# Fitting a minibinder to the MPN domain of Daud_1467

The target is the MPN domain of UPF0758 protein Daud_1467 from Desulforudis audaxviator. Its binding site is a mostly helical surface that mixes nonpolar and charged side chains.

Target sequence: TVRTPEEAAGLVMEEMRYFDREHFWALVLNTKNRVLAVEKVSVGTLNSSSVHPRELFKNAIRRSAAALILVHNHPSGDPAPSPQDIELTQRLFEAGEIVGIKVLDHIIIGDNKFTSLKLEGLF

Starting minibinder, 63 residues: MSEAIKRMVLRRVAELFDEEGYTDADVERFYGVGEENPNPELVEIFRAIKEHFREYRERKRRQ

A model of the two together, with the target as the first chain:
């Protein structure tokens, strides 16, 4: 199960910290916070047009998701969120509230460091 | 979020359920409506989606 930002980051850190481009993934969770799947959503510069809510939630529905944890890496190694990261997270959170598939967190992976947007109060 | 945007999102979700082969019963089960202690927030979402889901499937059938 995944119950803390540390646990979520731990699942993906070693793979994502070494990517040379931005990768955006979604951890698909059931009602007991078990990871059902890791969806590879996009590769390349992230913004609200490159991570499309329709495709994200289509795959979540297919897998009967109760919740999602969003993760992406910063190749720079610095996990500080950009304004675009925050805006995207807020948009996906709002869509999730309408759909009934809660976006629990967005974890940004740096070089053995991470930021939880939820813990930072950014959404 | 404006009511117009909410309606657009709910309509798109109804289309996604249909594309994935969900029946009315499947959507009801997805939101836990028939459970002993259903989540009232999810029940409201189900009711809103059910209207759009039925409309979409009927429109598709007429094509």
């Amino acid at each position: 199960t995944v119950r803390t930002p540390e646990e979520a980051a731990g699942l993906v850190m070693e793979e994502m910290r070494y990517f040379d481009r931005e990768h955006f993934w979604a951890l698909v969770l059931n009602t007991k916070n078990r990871v059902l799947a890791v969806e590879k959503v996009s590769v390349g510069t992230l913004n609200s047009s490159s991570v499309h809510p329709r495709e994200l939630f289509k795959n979540a529905i297919r897998r009967s998701a109760a919740a999602l944890i969003l993760v992406h890496n910063h190749p720079s190694g610095d996990p500080a969120p950009s304004p675009q990261d925050i805006e995207l997270t807020q948009r996906l959170f709002e869509a999730g509230e309408i759909v009934g598939i809660k976006v629990l967190d967005h974890i940004i992976i740096g070089d053995n460091k991470f930021t939880s947007l939820k813990l930072e109060g950014l959404f | 979020m404006s009511e117009a945007i909410k309606r657009m999102v709910l309509r798109r979700v109804a289309e996604l359920f249909d594309e994935e082969g969900y029946t009315d019963a499947d959507v009801e089960r997805f939101y836990g409506v028939g459970e002993e202690n259903p989540n009232p927030e999810l029940v409201e979402i189900f009711r809103a989606i059910k209207e759009h889901f039925r409309e979409y499937r009927e429109r598709k059938r007429r094509q």

The site includes helical target residues from R54 to R62 and from R91 to V99, along with loop residues H52, S64, A65, G100 and I101. Every structure and outcome here is computed, so all statements about binding are predictions, not measurements.

Each variant is made from the best design so far, called the reference, and compared with it. Changes are always in the binder, and target residues are identified as such.

## Along helix 1

Problem: How does F17->H, in helix 1, compare with the starting design?

Solution: It is inferior by the score, and the start remains the reference. Histidine offers a smaller, more polar ring than phenylalanine. Neither design can be placed reliably on the target, so contacts cannot explain the difference.

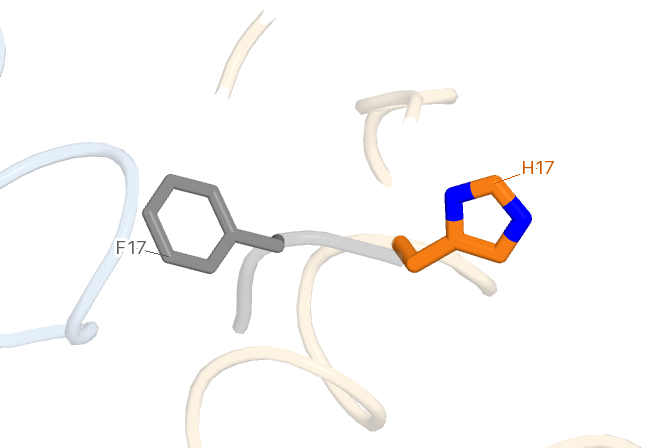
F17->H, with the old binder laid onto the new pose, the old side chain gray and the new one orange; target residues, blue in close-ups, are too distant to be drawn here. Here and below, any dashes link polar atoms that lie close in one sampled model; the discussion ignores those that don't recur across predictions.

Problem: What comes of I5->F/V13->A, which enlarges one helix 1 side chain and shrinks another?

Solution: The pair is superior by the score and becomes the reference. The binder now has a credible placement, with F5 against target I98 and A13 just grazing target V99. The ring may supply useful nonpolar surface, or alanine may let the helix approach more closely, but neither change is tested alone.

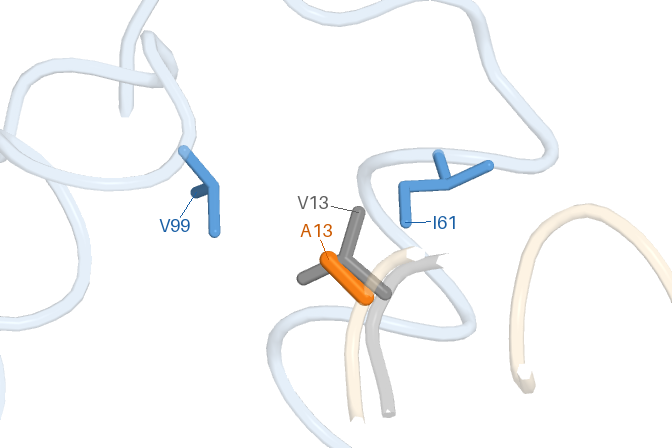
V13->A with target I61 and V99.

Problem: R12->I trades a positive charge on helix 1 for a branched hydrocarbon. What follows?

Solution: This variant is far superior by the score and is carried forward. R12 sits close to the like charge of target R54, whereas I12 rests against that arginine, so relief of repulsion is a likely cause. Elsewhere, F5 gains contact with target R91 and A95, Y22 forms a hydrogen bond to target S64, and F30 leaves target I61.

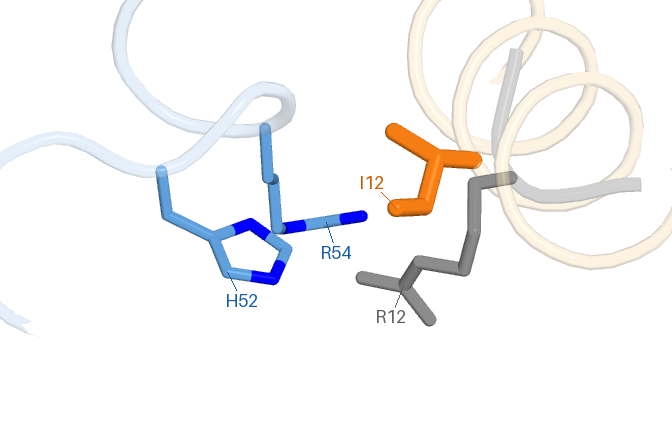
R12->I with target H52 and R54.

Problem: How does this reference respond to F17->N?

Solution: The result is far inferior by the score, so F17 stays. Its ring lies against target I61, and with asparagine the binder has no dependable placement. Both polar replacements tried here lose ground, which suggests that the position needs a nonpolar side chain.

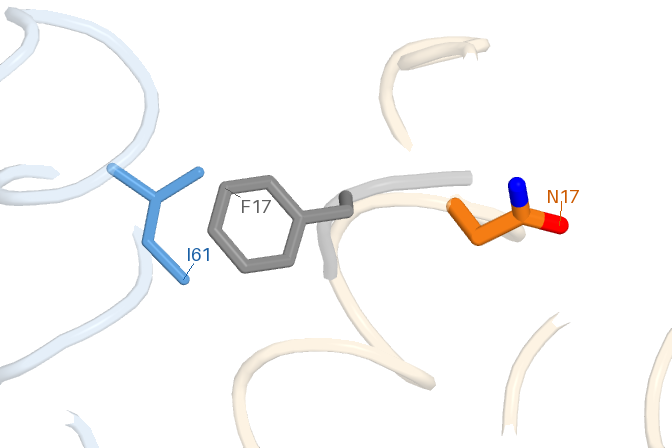
F17->N, laid onto the reference's pose, with target I61.

## Helix 2 and the early turns of helix 1

Problem: In helix 2, F30->M exchanges a ring for a flexible nonpolar chain. How does it rank?

Solution: By the score it is far inferior, and F30 is kept. Phenylalanine sits against target S64 and I101, while methionine only brushes target A65 and I101. Nonpolar character alone seems insufficient, perhaps because the broad ring covers these loop residues better.

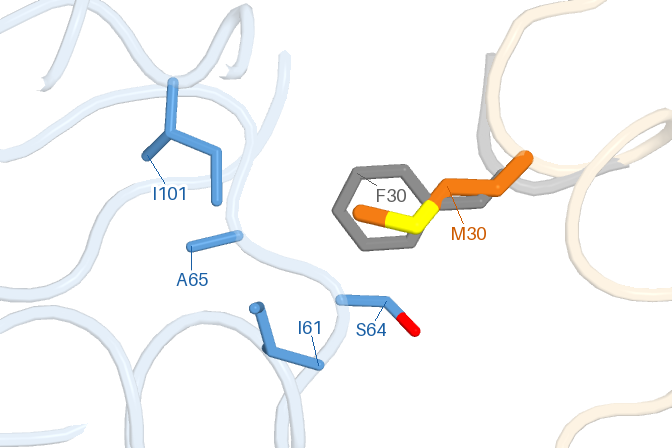
F30->M with target I61, S64, A65 and I101.

Problem: What happens when F5->M/L10->W removes one aromatic side chain from helix 1 and adds another?

Solution: The variant is far inferior by the score and is set aside. In the reference, F5 spans target R91, E94, A95 and I98, and L10 also meets target I98. The variant's position is uncertain. Lost coverage at position 5 or crowding at position 10 could each be responsible.

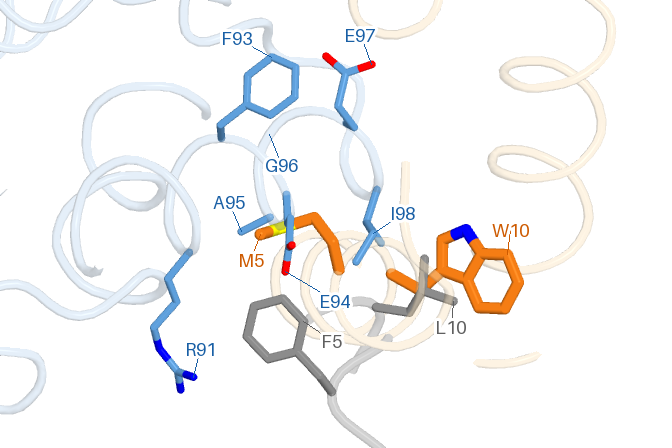
F5->M/L10->W, laid onto the reference's pose, with target residues including R91, E94, A95 and I98.

Problem: What does L10->R do as a single change?

Solution: It is far inferior by the score, leaving the reference as it is. Leucine contacts target I98, but with arginine no convincing complex emerges. A charged group is probably costly beside this hydrocarbon, which cannot replace the water around it.

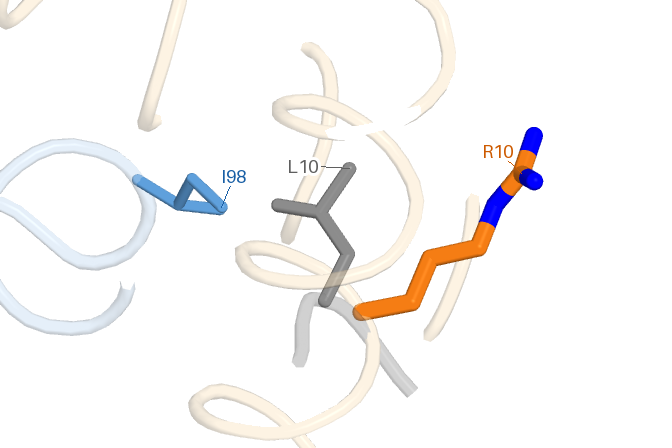
L10->R, laid onto the reference's pose, with target I98.

## The loop after helix 1, and helix 3

Problem: Y22->F removes a hydroxyl group from a binder loop. What is the effect?

Solution: The variant is superior by the score and takes over as the reference. Y22 touches target I61 and makes hydrogen bonds to that residue's backbone and to target S64. F22 keeps only the nonpolar contact, while F30 regains target I61 and L42 reaches target G100. The hydrogen bonds may be worth less than the closer fit available without them.

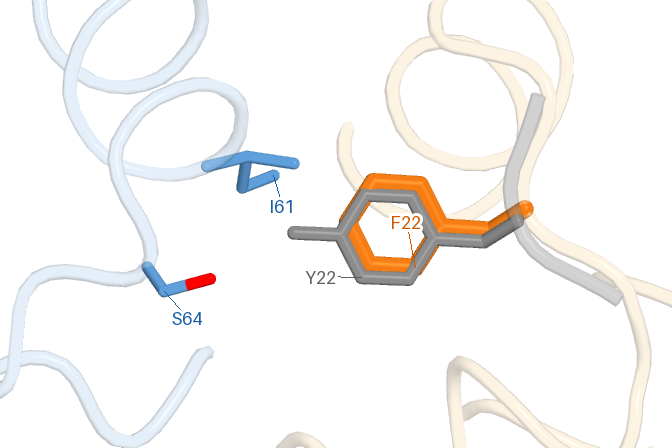
Y22->F with target I61 and S64.

Problem: How does I45->Y, a larger side chain in helix 3, fare?

Solution: It is inferior by the score, so I45 remains. Isoleucine rests on target V99, while tyrosine spreads across target E97, I98, V99 and G100. However, A13 loses target V99 and L42 loses target G100. The ring appears to gain its contacts at the expense of other binder residues.

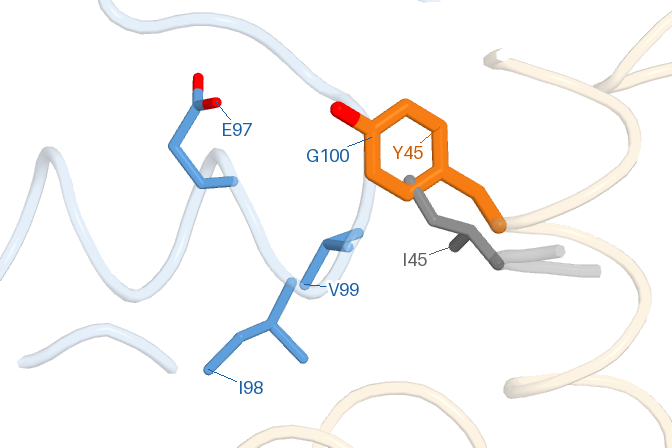
I45->Y with target E97, I98, V99 and G100.

## Around the target helix bearing R54 and R62

Problem: Back on helix 1, where does I12->Y rank?

Solution: The change is far inferior by the score and is dropped. Tyrosine lies against target R54 as isoleucine does, but A13 parts from target V99 and L16 from target F57. Avoiding positive charge seems to be only part of the requirement here, since a bulky ring may shift the helix.

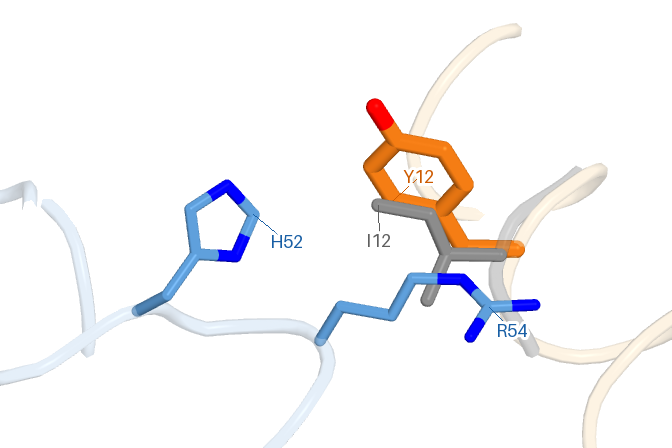
I12->Y with target H52 and R54.

Problem: L16->A/I45->Y trims helix 1 while adding bulk to helix 3. What is the net result?

Solution: By the score the pair is inferior, and neither change is kept. L16 touches target R54, F57, K58 and I61, whereas A16 reaches only the latter two. Y45 extends beyond target V99 to cover E97 through G100, with a hydrogen bond to the backbone of target E97. I12 gains target P53, E19 moves its salt bridge from target R54 to K58, and L42 loses target G100. Because I45->Y is inferior alone, the alanine's share is unclear.

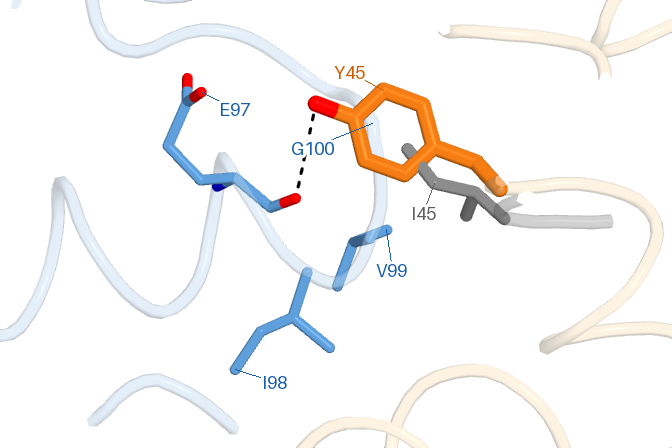
I45->Y from the paired variant, with target E97, I98, V99 and G100.

Problem: What results from E19->V/F22->I, which puts branched nonpolar residues in helix 1 and the following loop?

Solution: This variant is far inferior by the score, and the reference stands. E19 forms a salt bridge with target R54 and F22 leans on target I61, but the variant cannot be positioned with confidence. The lost charge, the lost ring or valine's low helix propensity might each contribute.

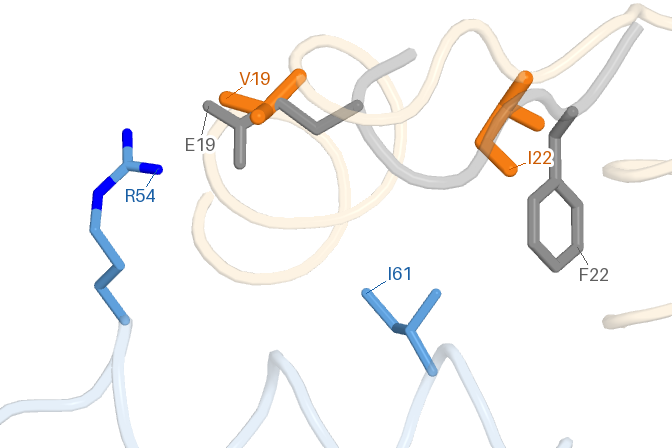
E19->V/F22->I, laid onto the reference's pose, with target R54 and I61.

Problem: How does the design take E15->F, an acid-to-aromatic change in helix 1?

Solution: It comes out far inferior by the score, so E15 is retained. The glutamate pairs with target R54, and with phenylalanine the predicted placement becomes unreliable. A ring cannot balance arginine's charge, which suggests that this salt bridge helps orient the binder.

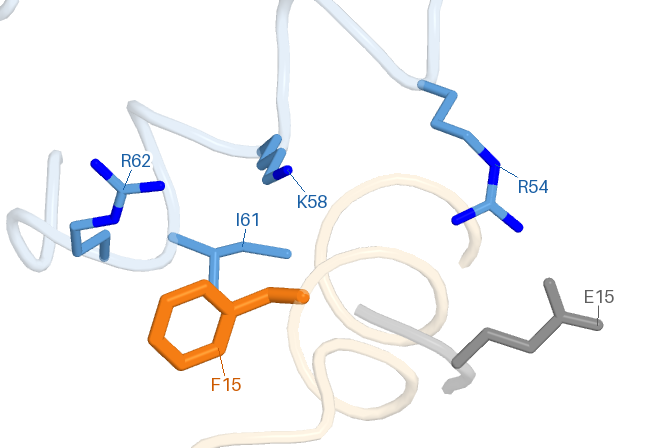
E15->F, laid onto the reference's pose, with target R54, K58, I61 and R62.

Problem: E20->R reverses a charge late in helix 1. What does that do?

Solution: The variant is about level by the score, and the reference keeps E20. Glutamate lies against target R62 and forms a salt bridge with it. Arginine instead touches target I61 and R62 and makes a hydrogen bond to the latter's backbone. Y31 gains side-by-side contact with target V99 and I45 reaches target G100, but L16 loses target R54, F22 loses target I61, and E41 nears the like charge of target E97. These effects may roughly cancel.

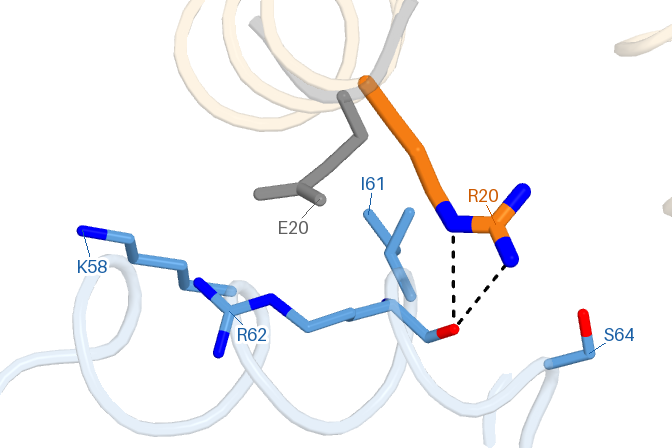
E20->R with target K58, I61, R62 and S64.

## Around target I98 and V99

Problem: What is the outcome of L10->E, which adds a negative charge to helix 1?

Solution: It is far inferior by the score, and L10 stays against target I98. The glutamate variant has no trustworthy placement. Since charges of both signs fare poorly here, a need for nonpolar contact is the likeliest explanation.

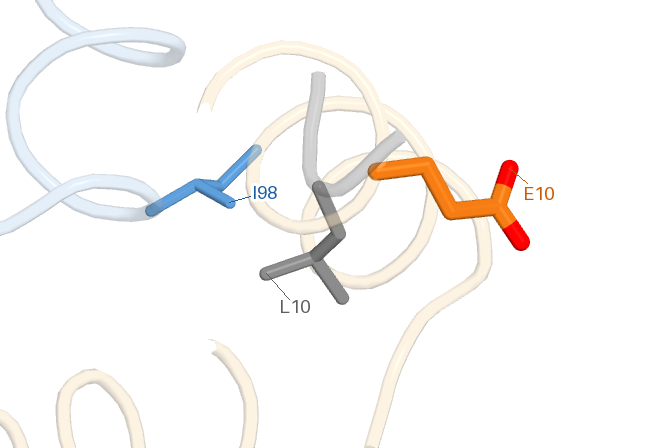
L10->E, laid onto the reference's pose, with target I98.

Problem: How does Y31->I/I45->W, spanning helices 2 and 3, compare?

Solution: Far inferior by the score, this pair is not adopted. In the reference, Y31 makes a hydrogen bond to the backbone of target V99, and I45 rests on the same residue. The variant yields no reliable complex. Isoleucine's side chain cannot make that bond and tryptophan may be too large, but their effects cannot be separated.

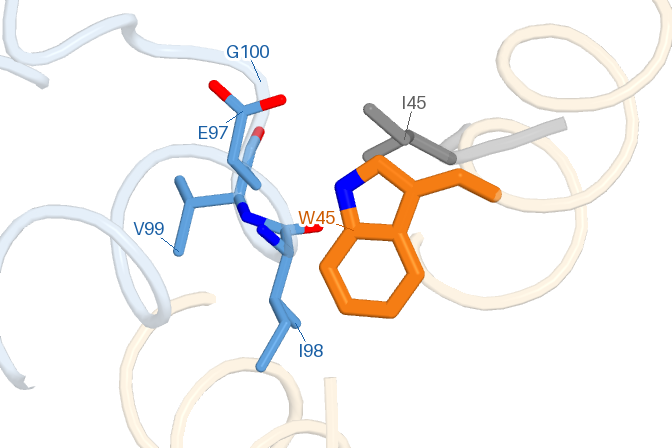
I45->W, laid onto the reference's pose, with target E97, I98, V99 and G100.

Problem: What about A13->R/I45->V, which lengthens a helix 1 side chain and shortens one in helix 3?

Solution: The variant is far inferior by the score, and the reference is unchanged. A13 and I45 both contact target V99, and after the changes the binder's placement is in doubt. Arginine may force bulk and charge into a tight nonpolar space, although the shorter valine could also matter.

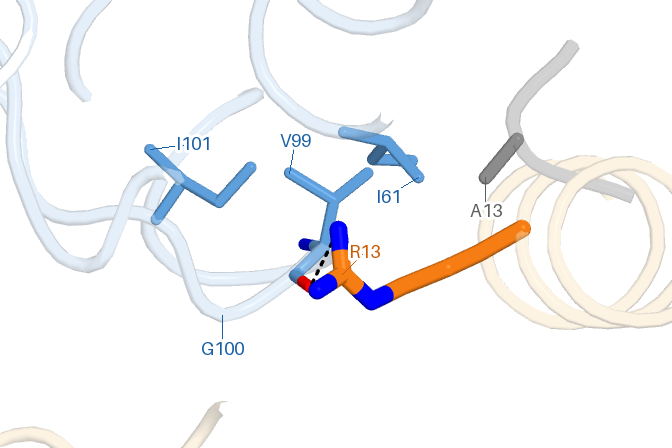
A13->R with target I61, V99, G100 and I101.

## The interface as a whole

The best design carries I5->F/R12->I/V13->A/Y22->F. It is far superior to the start by the score, and its interface is predicted with confidence.

Final sequence: MSEAFKRMVLRIAAELFDEEGFTDADVERFYGVGEENPNPELVEIFRAIKEHFREYRERKRRQ

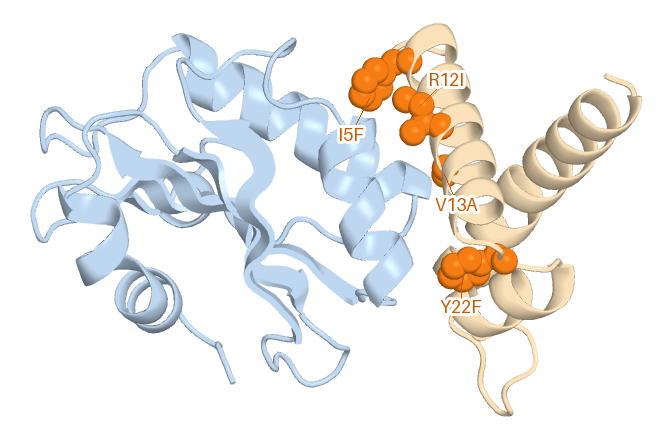
The final complex, with the target pale blue, the binder pale orange and side chains that differ from the start as orange spheres.

The predictions favor a nonpolar face on helix 1. F5, V9 and L10 gather around target I98, a small A13 meets target V99, and L16 and F17 join loop residue F22 around target I61. At position 22, phenylalanine is preferred to tyrosine despite the lost hydrogen bonds. The other helices add an aromatic F30 against target I61, S64 and I101, a hydrogen bond from Y31 to the backbone of target V99, and medium-sized aliphatic side chains, with L42 at target G100 and I45 at target V99. The preferences at positions 5, 13, 16, 19 and 31 rest on paired changes, and those at 9 and 42 on modelled contacts alone.

Around target R54, the predictions favor a compact, uncharged I12 and the acidic E15 and E19, while the charge at position 20 appears to matter less. They disfavor arginine or tyrosine at position 12, either charge at 10, polar residues at 17, phenylalanine in place of E15, methionine in place of F30, and a large ring at 45 that costs other residues their contacts.